Side-chain requirements for an antibody Fv against a Euzebya acetyltransferase

An arginine, reached by both antibody chains, distinguishes this site on the ribosomal-protein-S18p-alanine acetyltransferase from Euzebya. Every structure and binding outcome below is a prediction from a modelled interface, not a measurement.

Target sequence: MTAVTVRPMVPDHLPEVLAIEQAVQPQPWTEGLFLAELAEPTRAYRVALDPSGTVLGFGGILVAVDEMHVTTLATSADHLRRGIASHLMVELMDEALARGATAATLEVRTENHAAQRLYARFGFAPVGVRPGYYAATGEDALIMWAHDIDGADAARRLDGLRVASATARTATLEGAR

Starting Fv: VH: QVQLVQSGAEVKKPGASVKVSCKASGYNFFYLEISWVRQAPGQGLEWMGVIFHFGNTQYAQKLQGRVTMTTDTSTSTAYMELRSLRSDDTAVYYCARYRSGSPSVWGQGTTVTVSS VL: DIQMTQSPSSLSASVGDRVTITCRASEDIYTVVSWYQQKPGKAPKLLIYAADKLGTGVPSRFSGSGSGTDFTLTISSLQPEDFATYYCQQNYKGNTFGQGTKLEIK

Predicted complex (target, then binder):
């Protein structure tokens, strides 16, 4: 059984990244925005690939001084595998920590309960609402925040998620159709 | 370490427009939520609106149709334009970064005087 | 819209006094409240964020408390530089400021 791999995003991935983006995001980013993000040294973008090199999902962060911002996280609608999003988050959290982040934040649709549960497992908690944040759909954003991500409790949480992500990915590939 | 630096004072006639700039340093501006707040002489703080890092905006209802907020990510600068100025638009205009769970950061303010 | 109602609108006090200013939200905002000090001609200065967390460089005589709808700013022993106008602000859902409390020397 060949594992899903996570790699740095490069421009050659963008056709598949944009296809996922258009399908799953309420306000899809343009190719130009992705290219600008890839050129920024404060950013880190990743893709999750199957053995054939097909993009299954992607995510990215910005680290500003000591705060990590999850800029995007998406998985293919045809591959509804929470293990892929968890694996991407583990890699992105590891990168933020390597860059000196001590806290993390993000926005997520108030109605996207699956994503909120995922982020809660990584230590994020809700701290506010931004009504009408997603102009295209009129949907609200929930602001979530994780503090002390460089602390011992957070390290144990992340290690557990790393083990569970690897196990869930393997189990999902074997058990999911 | 994050600073917001605003453009200088403006004197305008009624009916004109004003565009105030707010330059961020120490952060990549694109991923900041920037609000605009004004304060008329002797009055409290009045929220005008917000621009989010995707470029989407929300404006206070009383200002709908007269205000436009934009960003230029290449220069890390936010802009607030208020059109069809009236004398009661005389105020100090502030930009501020808000993020729940984090301390707010404010610009130094820009005085806009509207007089005939 | 979430309304923030400050009390009192003005207050006279002496150096050394303990001062308490309150703010009530029209709906549950959990702990997402900030308190600001503003002196004439200056931008607001953050004192307290997240209801009870002290801003950088803010003296420990300032403290905040509360959750849900009722919030308090306390100055434990008033100093001459503390005479100013104080604002509460919610950022849980949109942005709303209280009307302000002017603190004057007695």
């Amino acid at each position: 059984m060949t594992a899903v791999t996570v790699r740095p995003m490069v421009p050659d991935h963008l056709p598949e990244v944009l296809a996922i983006e258009q399908a799953v995001q309420p306000q899809p980013w343009t190719e130009g925005l992705f290219l600008a993000e890839l050129a920024e040294p404060t950013r880190a973008y990743r893709v999750a690939l199957d053995p054939s090199g097909t993009v299954l999902g992607f995510g990215g962060i910005l680290v500003a001084v000591d705060e990590m911002h999850v800029t995007t996280l998406a998985t293919s609608a045809d591959h509804l595998r929470r293990g892929i999003a968890s694996h991407l988050m583990v890699e992105l959290m590891d990168e933020a920590l390597a860059r000196g982040a001590t806290a993390a934040t993000l926005e997520v649709r108030t109605e996207n309960h699956a994503a909120q549960r995922l982020y809660a497992r990584f230590g994020f908690a809700p701290v506010g609402v931004r009504p009408g944040y997603y102009a295209a759909t009129g949907e609200d954003a929930l602001i979530m925040w994780a503090h002390d991500i460089d602390g011992a409790d957070a390290a144990r949480r992340l290690d557990g998620l790393r083990v569970a992500s690897a196990t869930a990915r393997t189990a999902t590939l074997e058990g999911a159709r | 370490q994050v600073q917001l630096v605003q453009s200088g004072a403006e004197v305008k006639k009624p009916g004109a427009s004003v565009k105030v700039s707010c330059k961020a340093s120490g952060y990549n501006f694109f991923y900041l939520e920037i609000s605009w707040v004004r304060q008329a002489p002797g009055q409290g703080l009045e929220w005008m609106g917000v621009i989010f890092h995707f470029g989407n905006t929300q404006y206070a209802q009383k200002l709908q149709g007269r205000v436009t907020m934009t960003t230029d990510t290449s220069t890390s600068t936010a802009y607030m334009e208020l059109r069809s100025l009236r004398s009661d638009d005389t105020a100090v205009y502030y930009c501020a970064r808000y993020r729940s769970g984090s301390p707010s950061v404010w610009g130094q303010g820009t005085t806009v005087t509207v007089s005939s | 819209d979430i309304q923030m109602t400050q009390s009192p609108s003005s207050l006279s006090a002496s150096v050394g006094d303990r001062v308490t200013i309150t703010c009530r939200a029209s709906e549950d905002i959990y702990t997402v409240v900030s308190w600001y000090q503003q002196k004439p001609g200056k931008a607001p200065k953050l004192l307290i964020y997240a209801a009870d967390k002290l801003g950088t460089g803010v003296p420990s005589r300032f403290s905040g408390s509360g959750s849900g709808t009722d919030f308090t700013l306390t100055i434990s022993s008033l100093q001459p530089e503390d005479f100013a106008t104080y604002y509460c602000q919610q950022n849980y859902k949109g942005n709303t400021f209280g009307q302000g409390t002017k603190l004057e020397i007695k």

Numbering runs sequentially along each chain. The arginine is target R130, initially paired with heavy-chain E33 and contacted by heavy-chain F52 and light-chain N91. Each step modifies the best design so far, the incumbent, and is judged against it.

Light-chain V32F gives a better predicted binder and becomes the incumbent. The CDR-L1 valine only grazes target V127, whereas phenylalanine lies along the strand from P126 to V129. A broad ring plausibly suits this nonpolar stretch, where G128 offers no side chain to obstruct it. The pose also shifts, bringing heavy-chain Y98 against target R130.

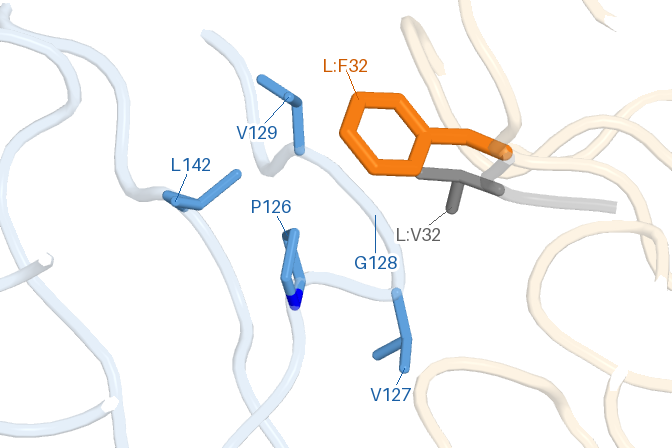
Light-chain V32F beside target P126 to V129 and L142, with the old binder laid onto the new pose (old side chain gray, new orange, target blue). In every panel, a dashed line is a polar contact in that particular model; only those that persist from model to model count as bonds in the text.

Heavy-chain E33D+S100Y+G101A is probably a worse binder, by prediction. D33 preserves the salt bridge to target R130 and remains near the like-charged E107. In CDR-H3, Y100 trades a hydrogen bond to target H147 for contact with V127 and W145, while A101 meets G128. These contacts do not explain the decline.

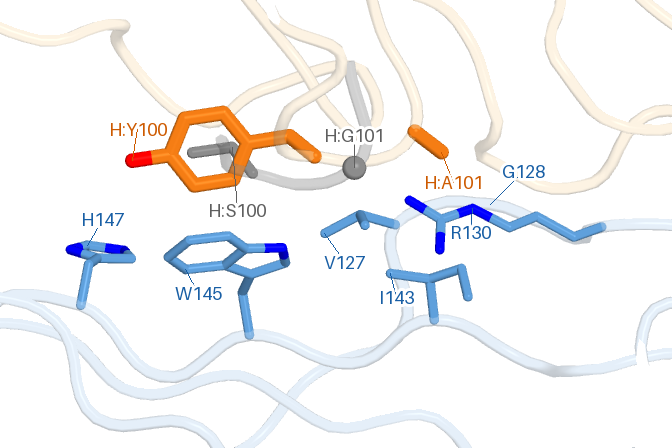
Heavy-chain S100Y+G101A near target V127, G128, W145 and H147.

Against the incumbent, heavy-chain N28K+Y98F+R99A is predicted to be weaker. K28 gains a salt bridge to target E40, but F98 withdraws from R130, and A99 retains W145 while forfeiting the salt bridges to D66 and E67. Leaving those acids without this polar partner may contribute.

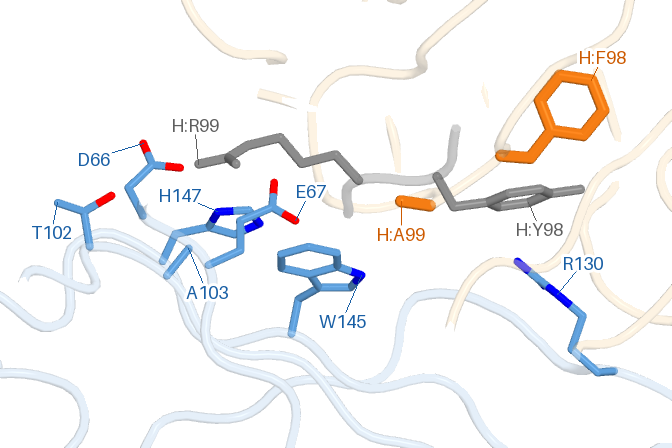
Heavy-chain Y98F+R99A near target D66, E67, R130 and W145.

Light-chain N91S gives a far worse predicted binder. The CDR-L3 asparagine shares a backbone-to-backbone hydrogen bond with target V129, and with serine no reliable complex emerges. Since serine has the same backbone atoms, the asparagine side chain may hold the loop in position.

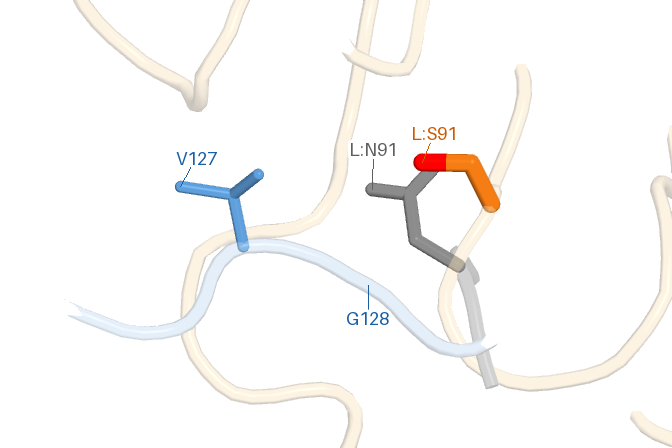
Light-chain N91S near target V127 and G128.

Heavy-chain F30L+R97H+Y98R is expected to bind less well. Position 30 stays peripheral, H97 reduces a salt bridge with target E67 to a hydrogen bond, and R98 abandons target R130, perhaps repelled by its charge. Hydrogen bonds to the target backbone at V129 and Y133 also disappear.

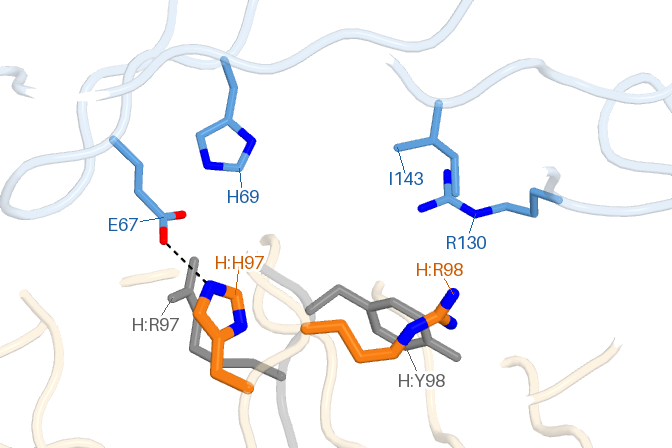
Heavy-chain R97H+Y98R near target E67, H69 and R130.

Compared with the incumbent, heavy-chain Y31D+R99L with light-chain Y49T is predicted to be far weaker. The step removes the Y31 ring from target L62 and T71, the R99 charge from D66 and E67, and the framework Y49 ring from V127 and H147. The variant cannot be placed with confidence, and no single substitution can be blamed.

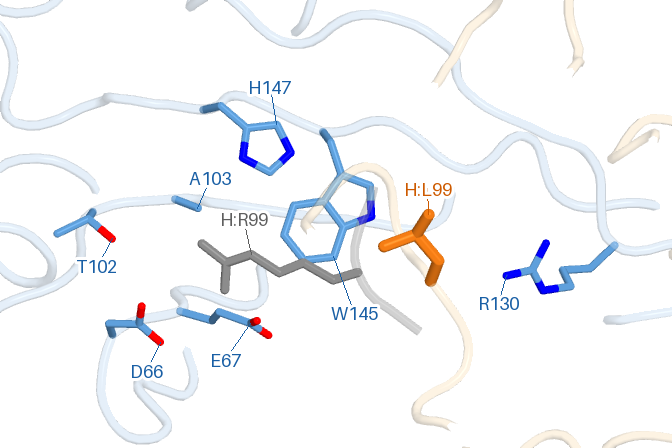
Heavy-chain R99L, laid onto the earlier pose, near target D66, E67 and W145.

Heavy-chain Y27D with light-chain F32M+Y92F yields a far worse predicted binder. D27 gives up the tyrosine's contact with target A64, and M32 covers V127 to V129 but misses P126. F92 keeps its contact with V129 and adds a backbone hydrogen bond, so the rings lost at 27 and 32 are the likelier causes.

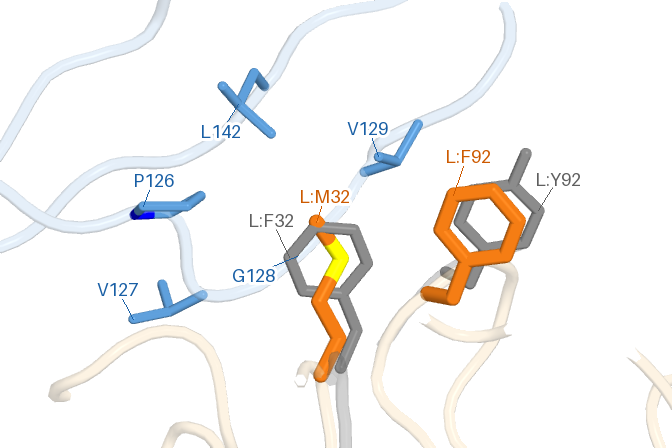
Light-chain F32M+Y92F along target P126 to V129.

Heavy-chain F54I is probably a neutral change in predicted binding. Isoleucine rests against target Y133, which the CDR-H2 phenylalanine only brushes, but the closer contact brings no evident benefit. The incumbent keeps F54.

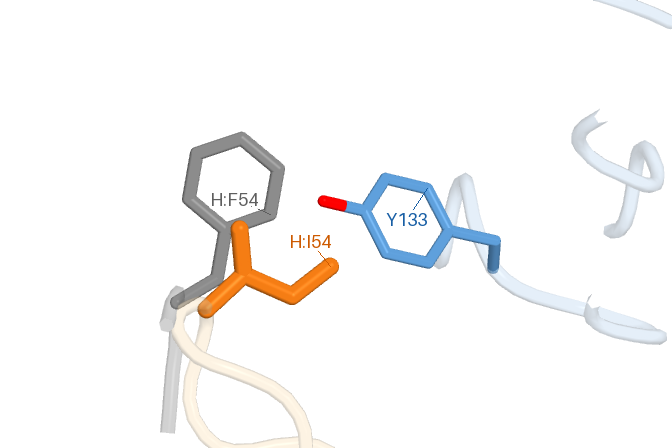
Heavy-chain F54I beside target Y133.

Relative to the incumbent, heavy-chain Y98G is computed to bind far more weakly. The tyrosine lies against target R130, and the glycine variant has no dependable pose. Glycine removes that contact and may also leave CDR-H3 too flexible.

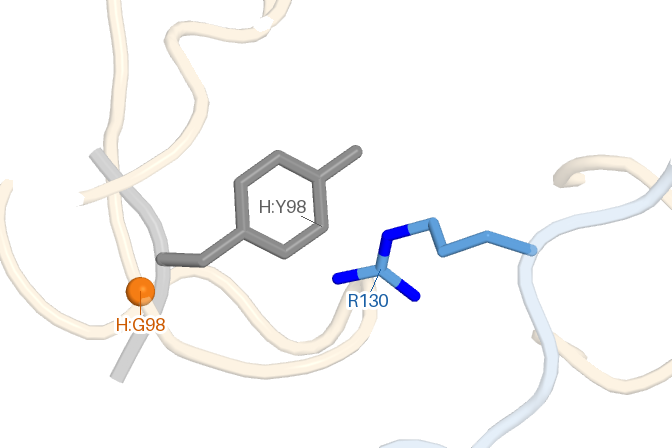
Heavy-chain Y98G, laid onto the earlier pose, beside target R130.

Heavy-chain Y31S+F54N with light-chain G94A gives a worse predicted binder. S31 scarcely reaches target L62 and loses T71, N54 settles against Y133, and A94 loses glycine's marginal contact with P131. Uncovering L62 is a plausible cost, although the step does not isolate it.

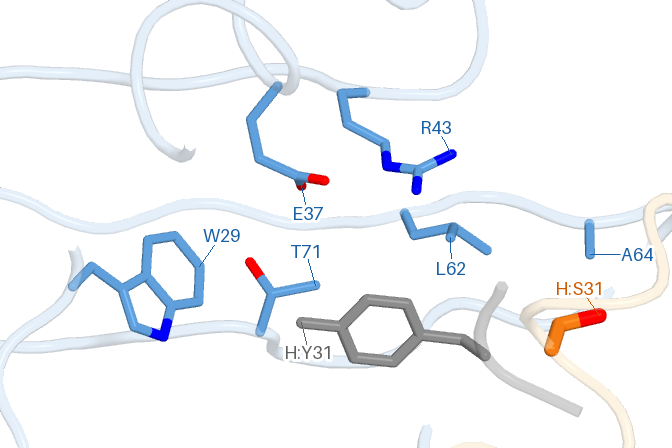
Heavy-chain Y31S near target L62, A64 and T71.

Heavy-chain S100Y alone is expected to bind better and is carried forward. Serine's hydrogen bond to target H147 gives way to a ring set against W145 and H147, suggesting that this aromatic surface favors broad contact. The earlier decline with Y100 therefore points to E33D, G101A or their combination with it.

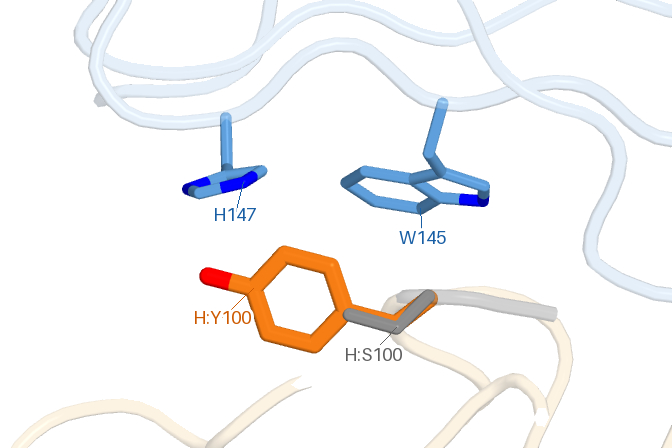
Heavy-chain S100Y beside target W145 and H147.

Against this incumbent, heavy-chain Q58N+Y98D with light-chain Y92K is predicted to be stronger, and all three substitutions are retained. Y98, by now only skimming target R130, becomes an aspartate that forms a salt bridge with it and hydrogen-bonds to it through the backbone. N58 exchanges a hydrogen bond to target P131 for packing, and K92 largely releases V129. Charge pairing is an attractive explanation, though the credit is shared.

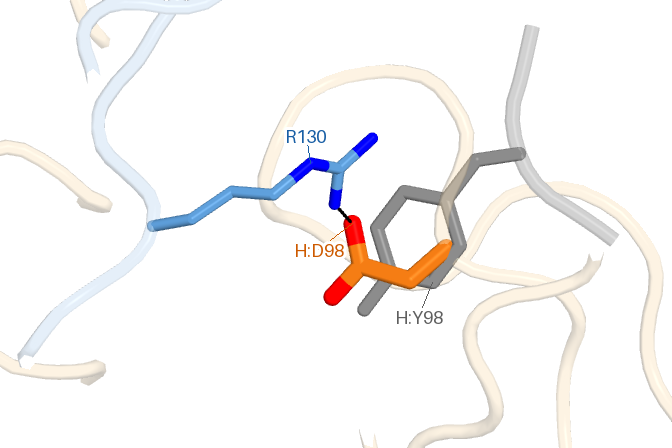
Heavy-chain Y98D beside target R130.

Heavy-chain F52L+D98Y with light-chain Y49N produces a far worse predicted binder. L52 keeps target R130 and Y133 but loses P131, and Y98 replaces the salt bridge to R130 with simple packing. N49 loses the hydrogen bond to target H147 and most contact with V127. Losses on both chains probably accumulate.

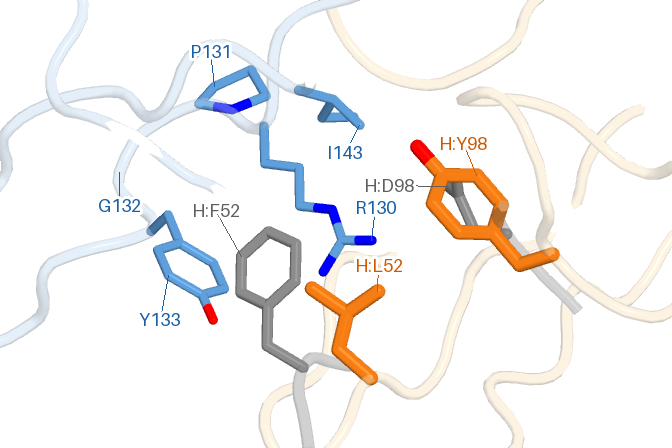
Heavy-chain F52L+D98Y near target R130, P131 and Y133.

Heavy-chain Y31E+H53R+R99Q is probably a better binder, by prediction, and becomes the incumbent. E31 loses target T71 but keeps L62 and pairs with R43. R53 forms a salt bridge with target E107, where histidine had only grazed Y133, possibly offsetting the nearby negative charge of heavy-chain E33. Q99 retains target W145 and replaces the salt bridge to E67 with a hydrogen bond, so a neutral polar residue can serve here, at least in this combination.

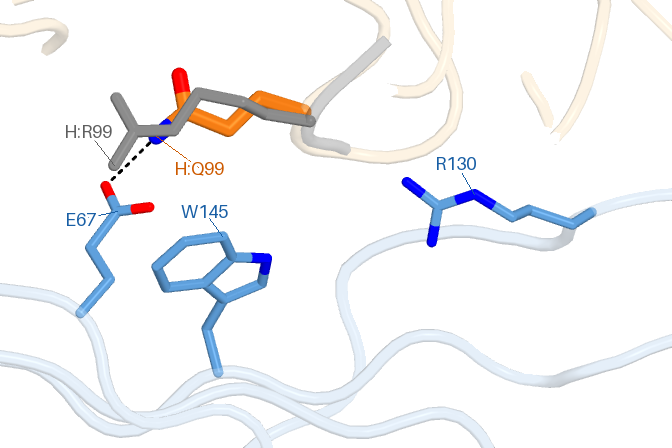
Heavy-chain R99Q near target E67, R130 and W145.

Light-chain Y30V is predicted to be equivalent to the incumbent and is not adopted. The tyrosine has only fleeting contact with target P126 and valine has no persistent contact, consistent with a position at the rim of the interface.

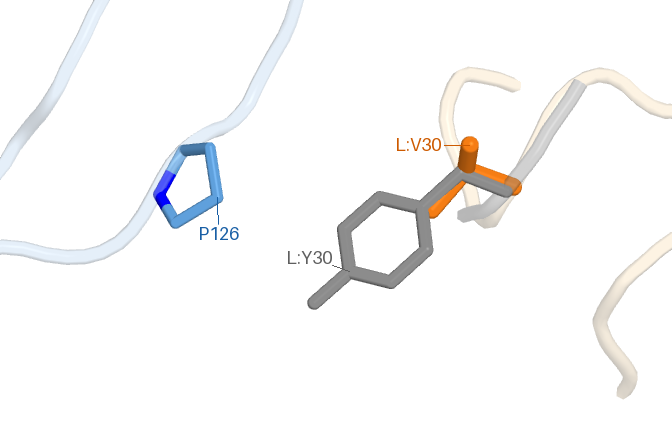
Light-chain Y30V near target P126.

Heavy-chain E33L+F54Y with light-chain F32N gives a far worse predicted binder. L33 escapes the like charge of target E107 but sacrifices the salt bridge to R130. Y54 leaves target Y133 for W29, L33 and E37, while N32 retains only faint contact with G128 and V129. The new contacts apparently cannot compensate for the lost charge pair and strand coverage.

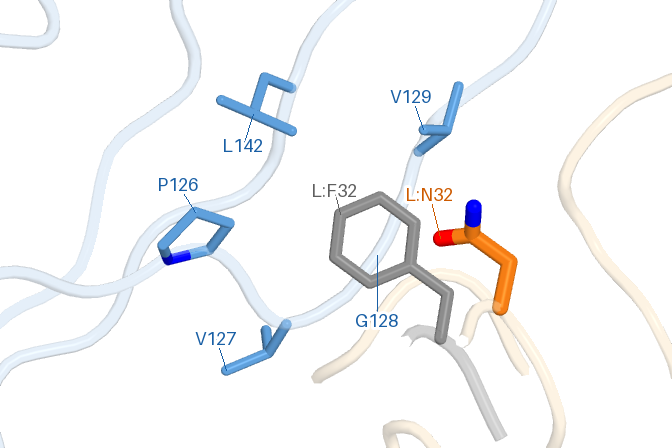
Light-chain F32N beside target P126 to V129 and L142.

Heavy-chain Y100F is probably neutral for predicted binding, and the incumbent stands. Both rings lie against target V127 and W145, suggesting that the hydroxyl contributes little.

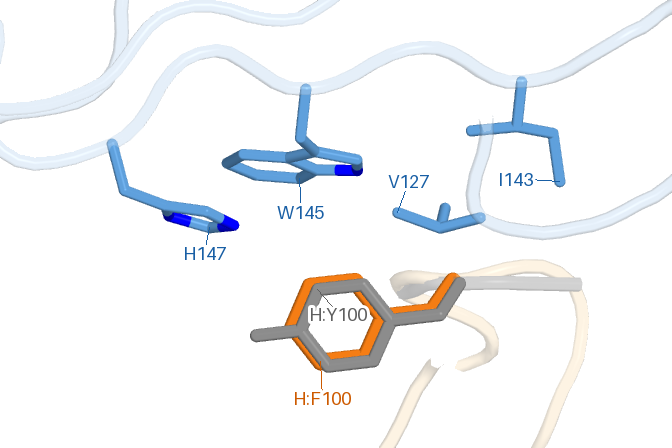
Heavy-chain Y100F near target V127, W145 and H147.

The best design overall carries heavy-chain Y31E+H53R+Q58N+Y98D+R99Q+S100Y and light-chain V32F+Y92K. Its interface is modelled with confidence, and it is predicted to bind far better than the starting Fv.

Final Fv: VH: QVQLVQSGAEVKKPGASVKVSCKASGYNFFELEISWVRQAPGQGLEWMGVIFRFGNTNYAQKLQGRVTMTTDTSTSTAYMELRSLRSDDTAVYYCARDQYGSPSVWGQGTTVTVSS VL: DIQMTQSPSSLSASVGDRVTITCRASEDIYTFVSWYQQKPGKAPKLLIYAADKLGTGVPSRFSGSGSGTDFTLTISSLQPEDFATYYCQQNKKGNTFGQGTKLEIK

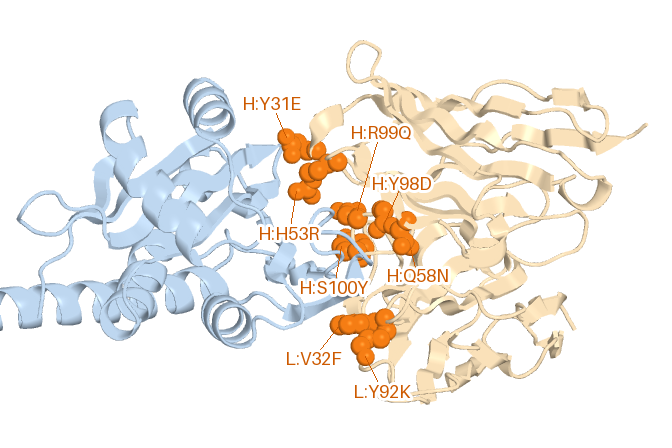
The final complex, with the target pale blue, the binder pale orange and side chains that differ from the start as orange spheres.

The predictions favor aromatic cover for the target's nonpolar surfaces: phenylalanine at light-chain 32 over P126 to V129, and tyrosine or phenylalanine at heavy-chain 100 over V127 and W145. They also favor retaining light-chain N91 at the V129 backbone. These preferences rest on single substitutions. Evidence from combined substitutions supports keeping heavy-chain Y27 near target A64, heavy-chain F52 over R130 to Y133, and light-chain Y49 at V127 and H147.

Around these rings, the predictions favor complementary charge, again on combined evidence. Heavy-chain E33 and D98 meet target R130, heavy-chain E31 meets R43, and heavy-chain R53 meets E107, while target E67 takes heavy-chain R97 and a polar residue at 99. Light-chain 30 and heavy-chain 54 tolerate the aliphatic replacements tried. The clearest changes to avoid are serine at light-chain 91 and glycine at heavy-chain 98, followed by substitutions that strip the interface rings or remove a charged partner from target R130.